Nanobody swaps against a KTSC domain containing protein

Target sequence: MAHYAYLQNQIVVDIIVGKDENELIDGLDPETYYAIGTPYTVKRTSYNGRIRYNYAGIGYVYDSIRDAFIPPKCHDEAVIDEATCRWTCANSDHDVVFPE

Starting nanobody, numbered sequentially along the chain: EVQLVESGGGLVEAGGSLRLSCVASGLTSSIRAMAWFRQVPGQEREFVSHILLRSDVTYYADSVKGRFTISRDNAKNAMYLQMNELKPDDTAVYYCAAKRDTSGPLGSAGSYDFWGQGTQVTVSS

Predicted structure:
């Protein structure tokens, strides 16, 4: 099974558990299938960063250029780390440790 | 066990308003969405509206958008559907439904795990 983020205006509004990404549902890939009948875009997300940077959380912004889920900025002067797609700031309690 | 009880249905003239209530018991943190569906005899249940419980984002079928408003009162474990500018085509049994965070599309009745018994809404011309 896999996890999928529902996006409204590139903001994560829900996360669900669904079929594996390579399973077809009524002939459709899961991202297409789970979007049916909704205004949301659906993007798969993963805890260990095997796809897309960062596991999605409610309120994260999907950055289509980086193909990453970006957490809320911790303060105005935080700077994105391009290698991890996470904010660099003095408060480290929002950092995510990815398993190898 | 999750239990859902609808109320507030009735007979109303076209152009009128009704407010449906859905009182829930046994909700767990695994419940991610609640919705209203409606059904006319001989037809499948039709999606009306949903609310995502973790973000409070709402969505409406085109046929009700601008006339119906879904809302919640967490203190009362209740969900509401305010229905304004009612039309005869809104006549149906209205169902409250709840969905776990497991698979299935939000607009599909088959993906909802818990259902109320329904409340009849009848709109006369």

Every structure and every change in binding described here is predicted by computer rather than measured.

1. The first step puts glutamate in place of Asp101, in the nanobody's CDR3, and is expected to make no real difference. Asp101 forms a backbone-to-backbone hydrogen bond with Val17, on a target strand, while Glu101 keeps the charge but has no consistent contact. That bond apparently counts for little here. The starting design remains the parent sequence.

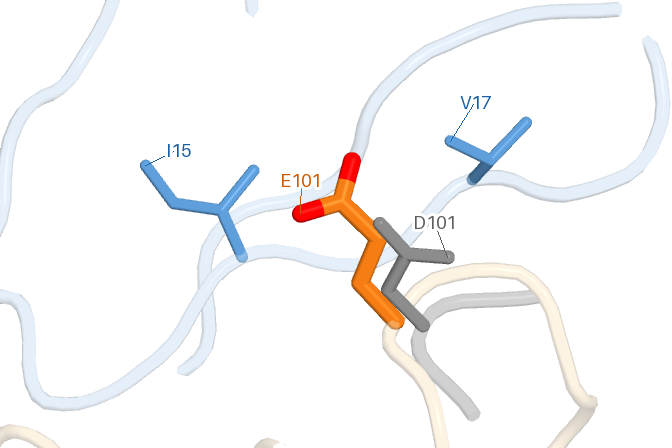
Glutamate in place of Asp101 near target Ile15 and Val17, with the old side chain gray, the new one orange and the target's residues blue. Throughout, dashed lines are the polar contacts of just the one model drawn; the discussion ignores those that don't recur across predictions.

2. Glycine in place of Ser103, also in CDR3, is computed to be favorable. The serine rests against Tyr34 on a target helix; the glycine gives that up and hydrogen bonds to target Val17, backbone to backbone. Having no side chain probably lets the loop bend close enough to pair with the strand. Gly103 joins the parent sequence.

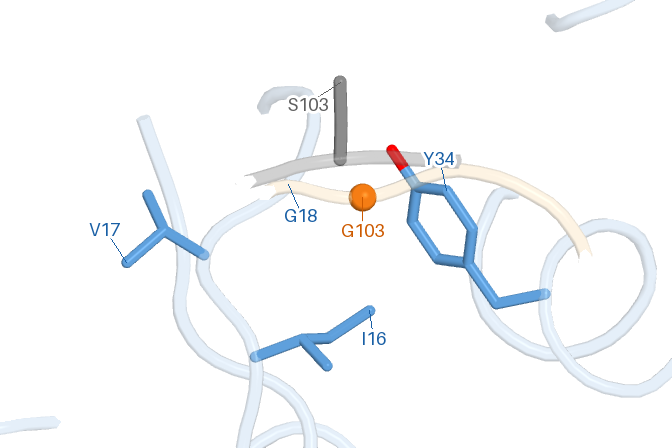
Glycine in place of Ser103, with target Ile16, Val17, Gly18 and Tyr34.

3. Tyrosine in place of Ser55, in CDR2, is expected to hurt badly. The serine sits against target Val13 and hydrogen bonds to its backbone, whereas the variant yields no reliable model of the complex. A large ring probably cannot reproduce the close approach of a short hydroxyl side chain. Ser55 stays.

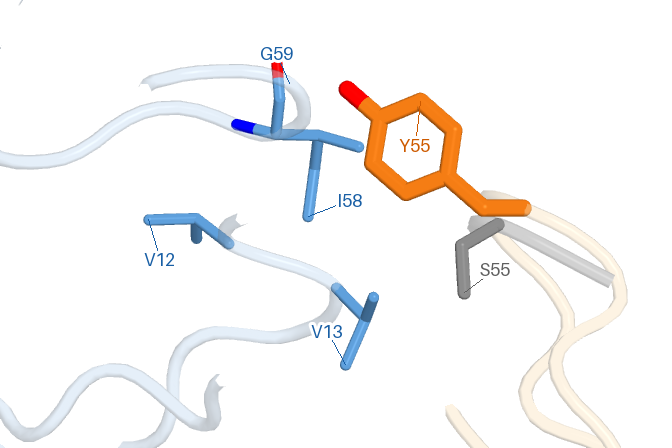
Tyrosine in place of Ser55, laid onto the parent's pose beside target Val12, Val13, Ile58 and Gly59.

4. This step combines isoleucine in place of Arg32 in CDR1 with valine in place of Leu52 and glycine in place of Tyr59 in CDR2. The set is computed to be strongly unfavorable and is dropped. In the parent, Arg32 forms a salt bridge with target Asp14 and lies against Ile16, Leu52 covers target Val13 and Tyr40, and Tyr59 meets target Pro39. The variant cannot be placed with confidence. It gives up a charge pair and nonpolar surface at once, so no single swap can be blamed.

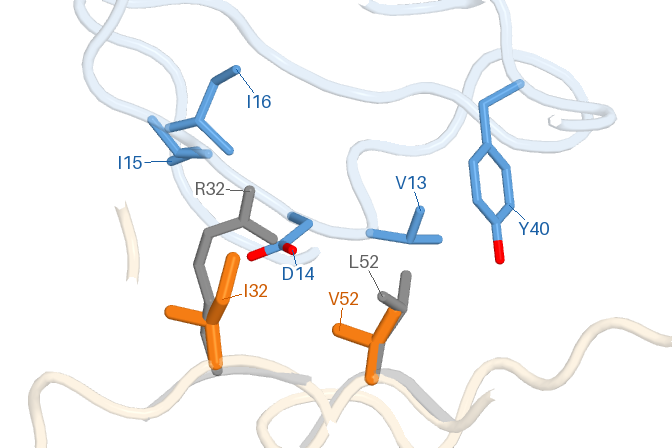
Isoleucine in place of Arg32 and valine in place of Leu52, laid onto the parent's pose with target Val13, Asp14, Ile15, Ile16 and Tyr40.

5. With valine in place of Asp101 in CDR3, predicted binding is essentially unchanged. Val101 keeps the main-chain hydrogen bond to target Val17. Since an acid and a branched hydrocarbon do equally well, the side chain here seems to matter little. The parent keeps Asp101.

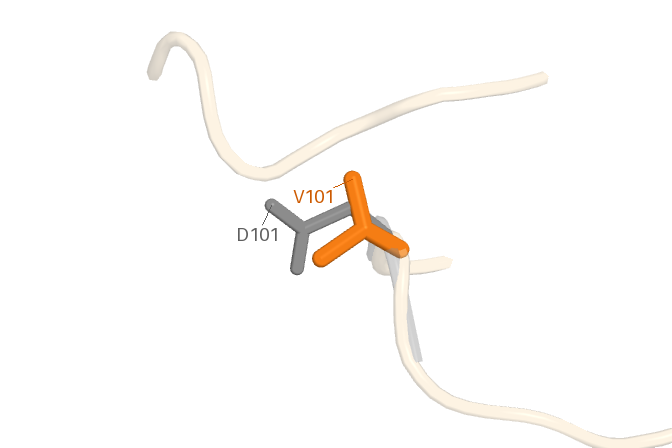
Valine in place of Asp101, with no target residue near enough to be drawn.

6. Lysine in place of Val57, in CDR2, is expected to hurt a great deal. The valine nestles against target Val13 and Tyr40, and with lysine there is no trustworthy bound arrangement. A long, charged side chain is probably a poor match for this snug hydrophobic patch. The swap is discarded.

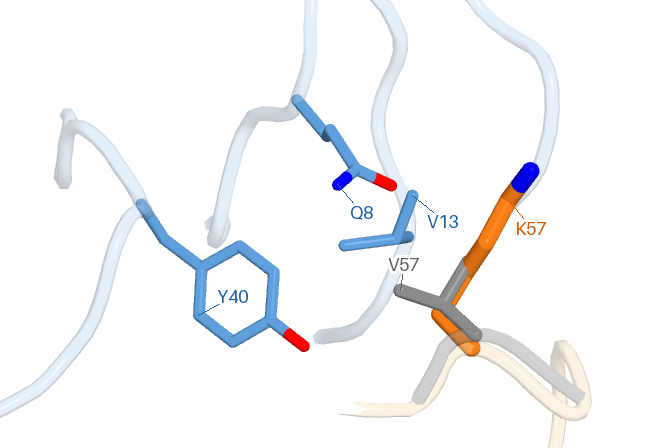
Lysine in place of Val57, with target Gln8, Val13 and Tyr40.

7. Next come leucine in place of Val57 in CDR2 and, in CDR3, alanine in place of Gly103 and threonine in place of Pro105. Together they are computed to be highly unfavorable. In the parent these positions contact the target's Val13 and Tyr40, its Val17 backbone, and its Tyr33, respectively; the variant has no dependable pose. Extra bulk at 57 or 103 could be responsible, as could losing the proline ring, but the effects cannot be separated. None is kept.

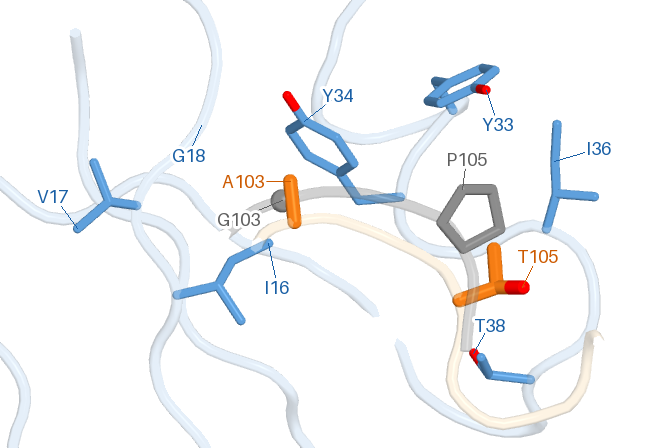
Alanine in place of Gly103 and threonine in place of Pro105, with target Ile16, Val17, Gly18, Tyr33, Tyr34, Ile36 and Thr38.

8. Arginine in place of Pro105, in CDR3, is expected to help. Proline contacts only Tyr33 on the target helix, while arginine keeps that contact and reaches Ile36 in the following loop. No salt bridge appears, so the benefit likely comes from the long side chain lying across more aromatic and aliphatic surface. Arg105 is carried forward.

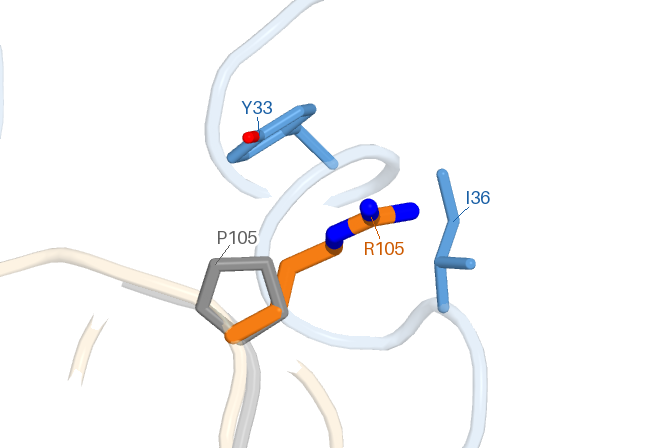
Arginine in place of Pro105, with target Tyr33 and Ile36.

9. For tyrosine in place of Leu52, in CDR2, the computed effect is very unfavorable. Leucine fits against target Val13 and Tyr40, and the tyrosine variant finds no convincing pose. The site may be too confined for a rigid ring with a polar tip. The parent retains Leu52.

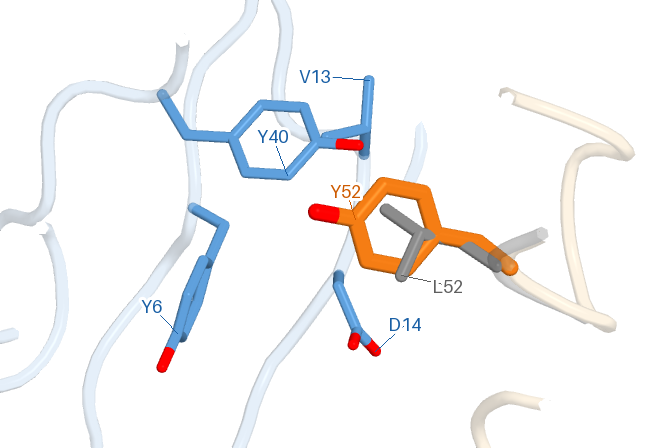
Tyrosine in place of Leu52, laid onto the parent's pose among target Tyr6, Val13, Asp14 and Tyr40.

10. This step brings aspartate in place of Ser30 in CDR1, plus asparagine in place of Asp101 and isoleucine in place of Thr102 in CDR3. The combination is computed to be favorable. Position 30 has no lasting target contact before or after, 101 keeps its backbone bond to target Val17, and 102 still only grazes that residue. Elsewhere, the nanobody's Val57 gains contact with target Gln8. The swapped residues' own contacts do not explain the gain, and none can be credited alone. All three enter the parent sequence.

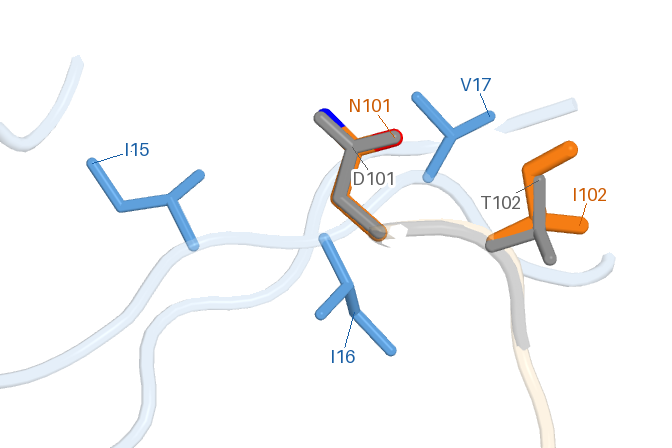
Asparagine in place of Asp101 and isoleucine in place of Thr102, with target Ile15, Ile16 and Val17.

11. Asparagine in place of Thr58, in CDR2, is expected to hurt. Either residue merely brushes target Tyr40, and the nanobody's Leu52 even gains contact with target Asp14, so the contacts do not account for the result. The beta-branched threonine may help hold this stretch in shape. Thr58 is kept.

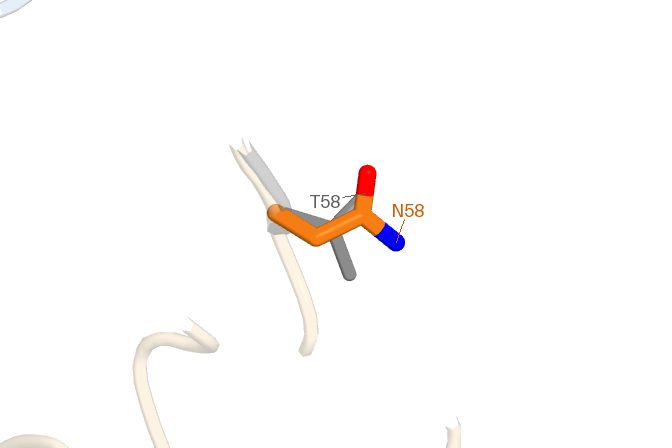
Asparagine in place of Thr58, with no target residue within drawing range.

12. Here CDR2 gets lysine in place of Arg54 and phenylalanine in place of Tyr59, and CDR3 gets methionine in place of Gly104. The result is computed to be strongly unfavorable. Lys54 still meets target Ile58 and adds Asp14, but lacks arginine's hydrogen bond to the target's Ile15 backbone. Phe59 keeps target Pro39. Met104 presses on target Tyr33, where glycine only skimmed Tyr6 and Tyr34. The nanobody shifts and makes new contacts, including a backbone bond from Arg105 to target Ile36, but Asn101 and Gly103 let go of target Val17. Losing the strand pairing may be the cost, though the swap responsible is unclear. The parent is unchanged.

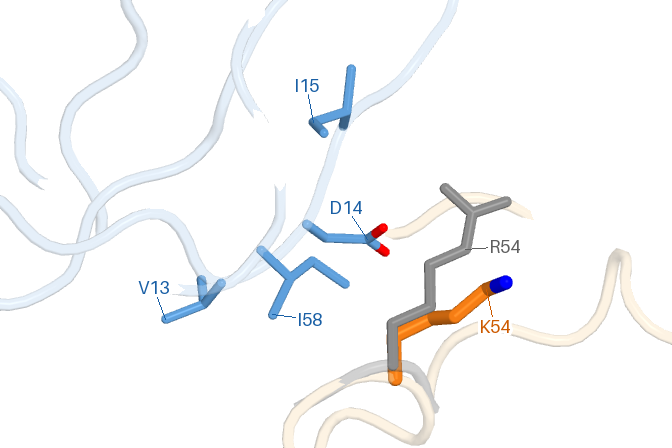
Lysine in place of Arg54, with target Val13, Asp14, Ile15 and Ile58.

13. Glutamine in place of Gly103, in CDR3, is expected to hurt. It lies against target Ile16 and Tyr34, but glycine's backbone bond to Val17 disappears and the pose moves. The nanobody's Asn101 also loses target Val17, Val57 leaves Tyr40, and Arg105 leaves Tyr33. Fresh contacts from its His50 and Ile102 apparently do not compensate. Gly103 stays.

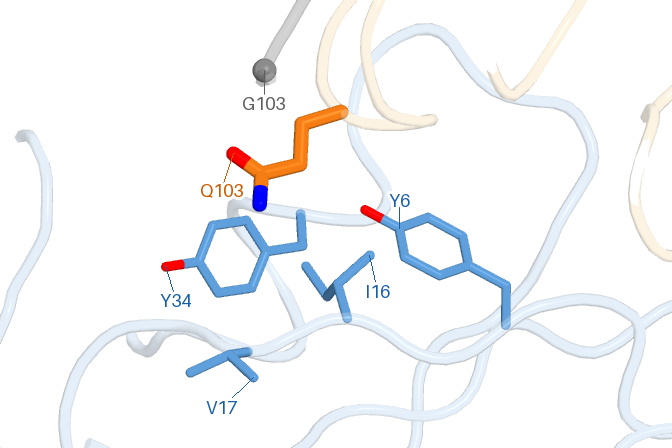
Glutamine in place of Gly103, with the old binder laid onto the new pose near target Tyr6, Ile16, Val17 and Tyr34.

14. Isoleucine in place of Arg32 in CDR1, now with asparagine in place of Ser55 and arginine in place of Tyr59 in CDR2, is expected to hurt severely. In the parent, Arg32 pairs with target Asp14 and lies on Tyr6 and Ile16, Ser55 bonds to the target's Val13 backbone, and Tyr59 covers target Pro39. No credible complex emerges for the variant, which is set aside. As in step 4, the lost salt bridge is a suspect, but both steps also alter Tyr59 and another contact residue.

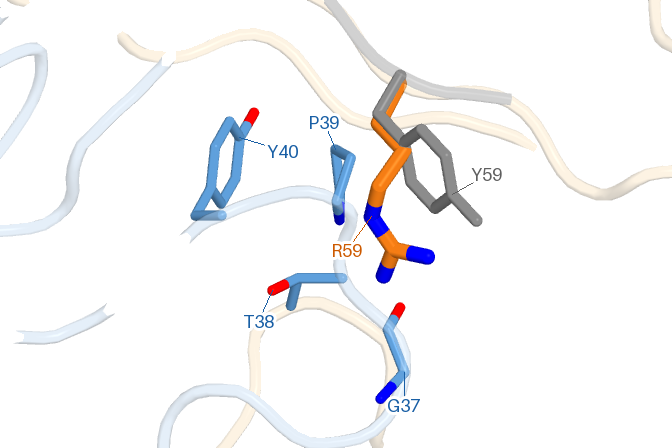
Arginine in place of Tyr59, laid onto the parent's pose by target Gly37, Thr38, Pro39 and Tyr40.

15. Threonine in place of Gly103, in CDR3, is computed to be very unfavorable. It trades the backbone bond to target Val17 for contact with Tyr34, and the pose shifts. The nanobody's Asn101 loses Val17 too, and Arg105 slides from target Tyr33 and Ile36 to Gly37. Threonine is smaller than glutamine yet fares worse, so glycine's backbone freedom may matter as well as its size. The swap is not adopted.

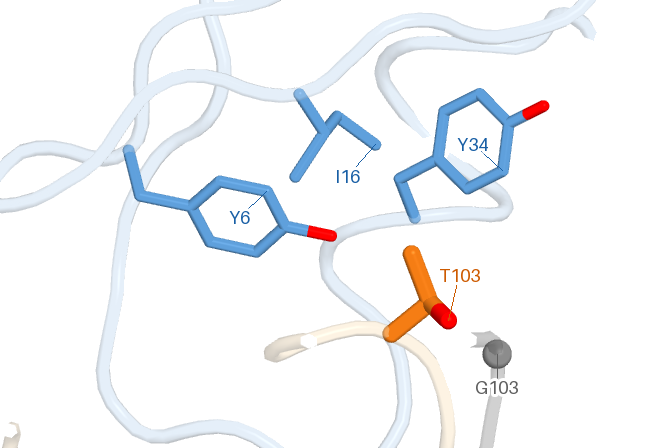
Threonine in place of Gly103, with the old binder laid onto the new pose near target Tyr6, Ile16 and Tyr34.

16. A large drop in binding is expected from aspartate in place of Ser55, in CDR2. Serine hydrogen bonds to the backbone of target Val13, while the variant's pose is left unresolved. Aspartate is larger, charged and unable to donate a hydrogen bond from its side chain. Taken with the tyrosine result, this suggests a site suited to a small, neutral hydroxyl. Ser55 remains.

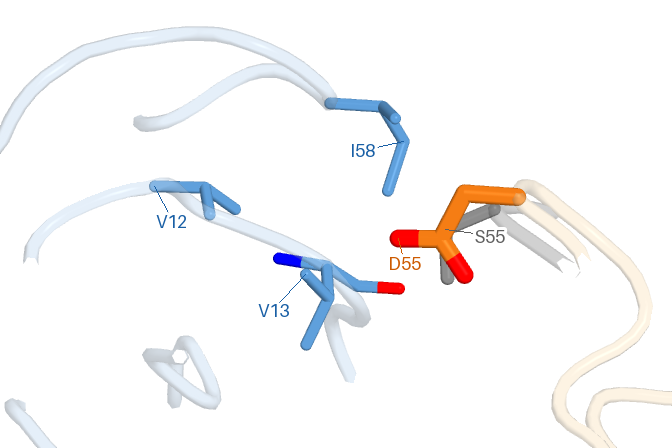
Aspartate in place of Ser55, laid onto the parent's pose beside target Val12, Val13 and Ile58.

17. Threonine in place of Leu106, in CDR3, is expected to hurt considerably. Leucine sits against target Tyr6, Thr38 and Tyr40, whereas threonine misses Tyr6 and hardly reaches the others. The nanobody's Arg105 gains target Tyr34, but its Val57 loses Gln8. The shorter, more polar residue probably leaves this largely aromatic site underfilled. The parent keeps Leu106.

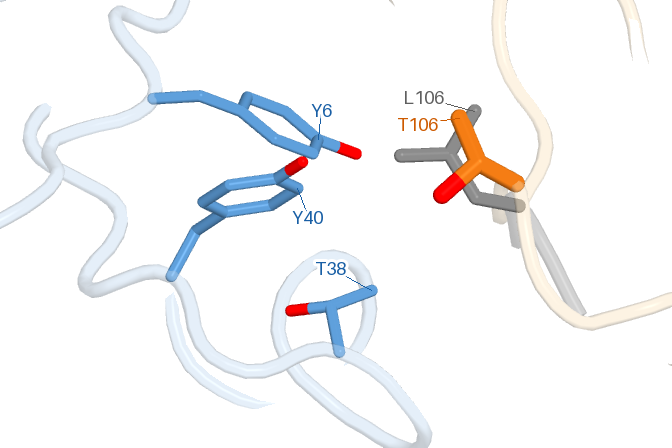
Threonine in place of Leu106, with target Tyr6, Thr38 and Tyr40.

18. This step pairs threonine in place of Ile31 in CDR1 with glutamate in place of Asn101 and proline in place of Arg105 in CDR3. It is computed to be strongly unfavorable. Position 31 has no stable target contact either way. Glu101 loses the bond to target Val17 and just grazes Ile16, while Pro105 loses target Tyr33 and scarcely reaches Ile36. Glutamate was neutral in step 1 and arginine beat proline in step 8, making 105 the likeliest cause, although the background now differs. None is carried forward.

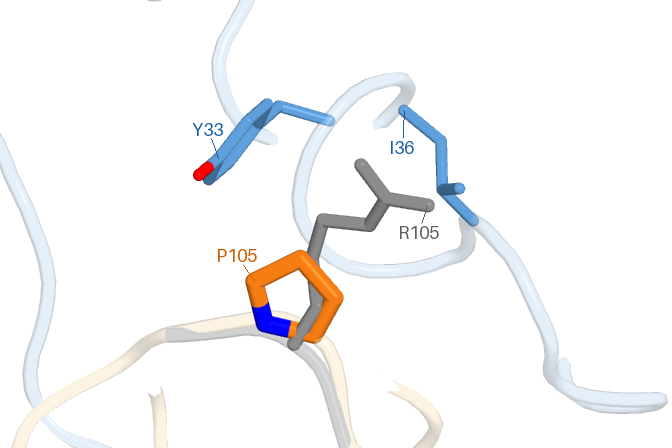
Proline in place of Arg105, with target Tyr33 and Ile36.

19. Serine in place of Gly103, restoring the original CDR3 residue, is expected to hurt greatly. The backbone bond to target Val17 gives way to a glancing contact with Tyr34. This mirrors step 2 and again suggests that a side chain here keeps the loop from pairing with the strand. Gly103 is retained.

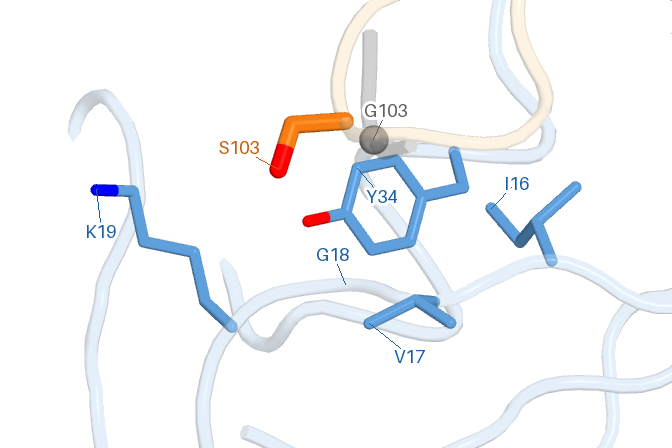
Serine in place of Gly103, with target Ile16, Val17, Gly18, Lys19 and Tyr34.

The best design overall is the parent sequence from step 10, carrying Asp30, Asn101, Ile102, Gly103 and Arg105. It is predicted to bind far better than the start, with a confidently modelled interface.

Final sequence: EVQLVESGGGLVEAGGSLRLSCVASGLTSDIRAMAWFRQVPGQEREFVSHILLRSDVTYYADSVKGRFTISRDNAKNAMYLQMNELKPDDTAVYYCAAKRNIGGRLGSAGSYDFWGQGTQVTVSS

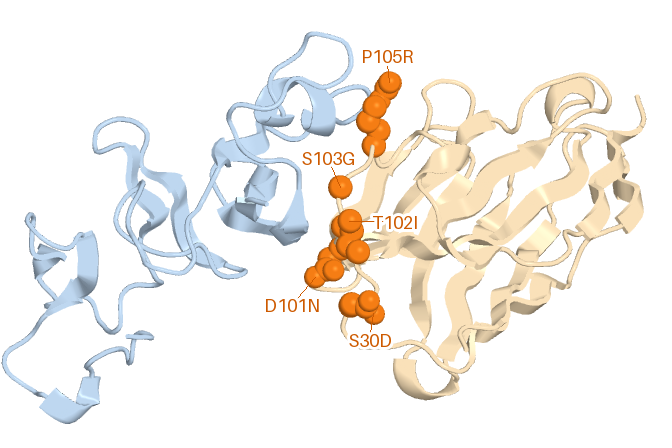
The whole final complex, with the target pale blue, the binder pale orange and the side chains that differ from the start as orange spheres.

Against this target, the predictions favor a CDR3 that pairs its backbone with the strand at target Val17 and covers the nonpolar surface nearby. That means glycine at binder position 103, a long side chain such as arginine at 105 to span target Tyr33 and Ile36, and leucine at 106 against target Tyr6, Thr38 and Tyr40. Position 101 tolerates varied side chains.

In CDR2, they favor compact aliphatic residues, Leu52 and Val57, on target Val13 and Tyr40, with Ser55 bonding to the Val13 backbone and threonine kept at 58. The modelled interface also uses the binder's Arg32 for a salt bridge to target Asp14, Arg54 for a bond to the Ile15 backbone, Tyr59 against Pro39, and His50 for a hydrogen bond to Tyr40. The evidence for these is weaker, since the first three change only alongside other swaps and His50 is never varied.

The predictions argue against any of the tested side chains at binder position 103, a ring at 52, bulk or negative charge at 55, lysine at 57, and a short polar residue at 106. They also caution against trusting new contacts that come with a shifted pose and the loss of backbone pairing with target Val17.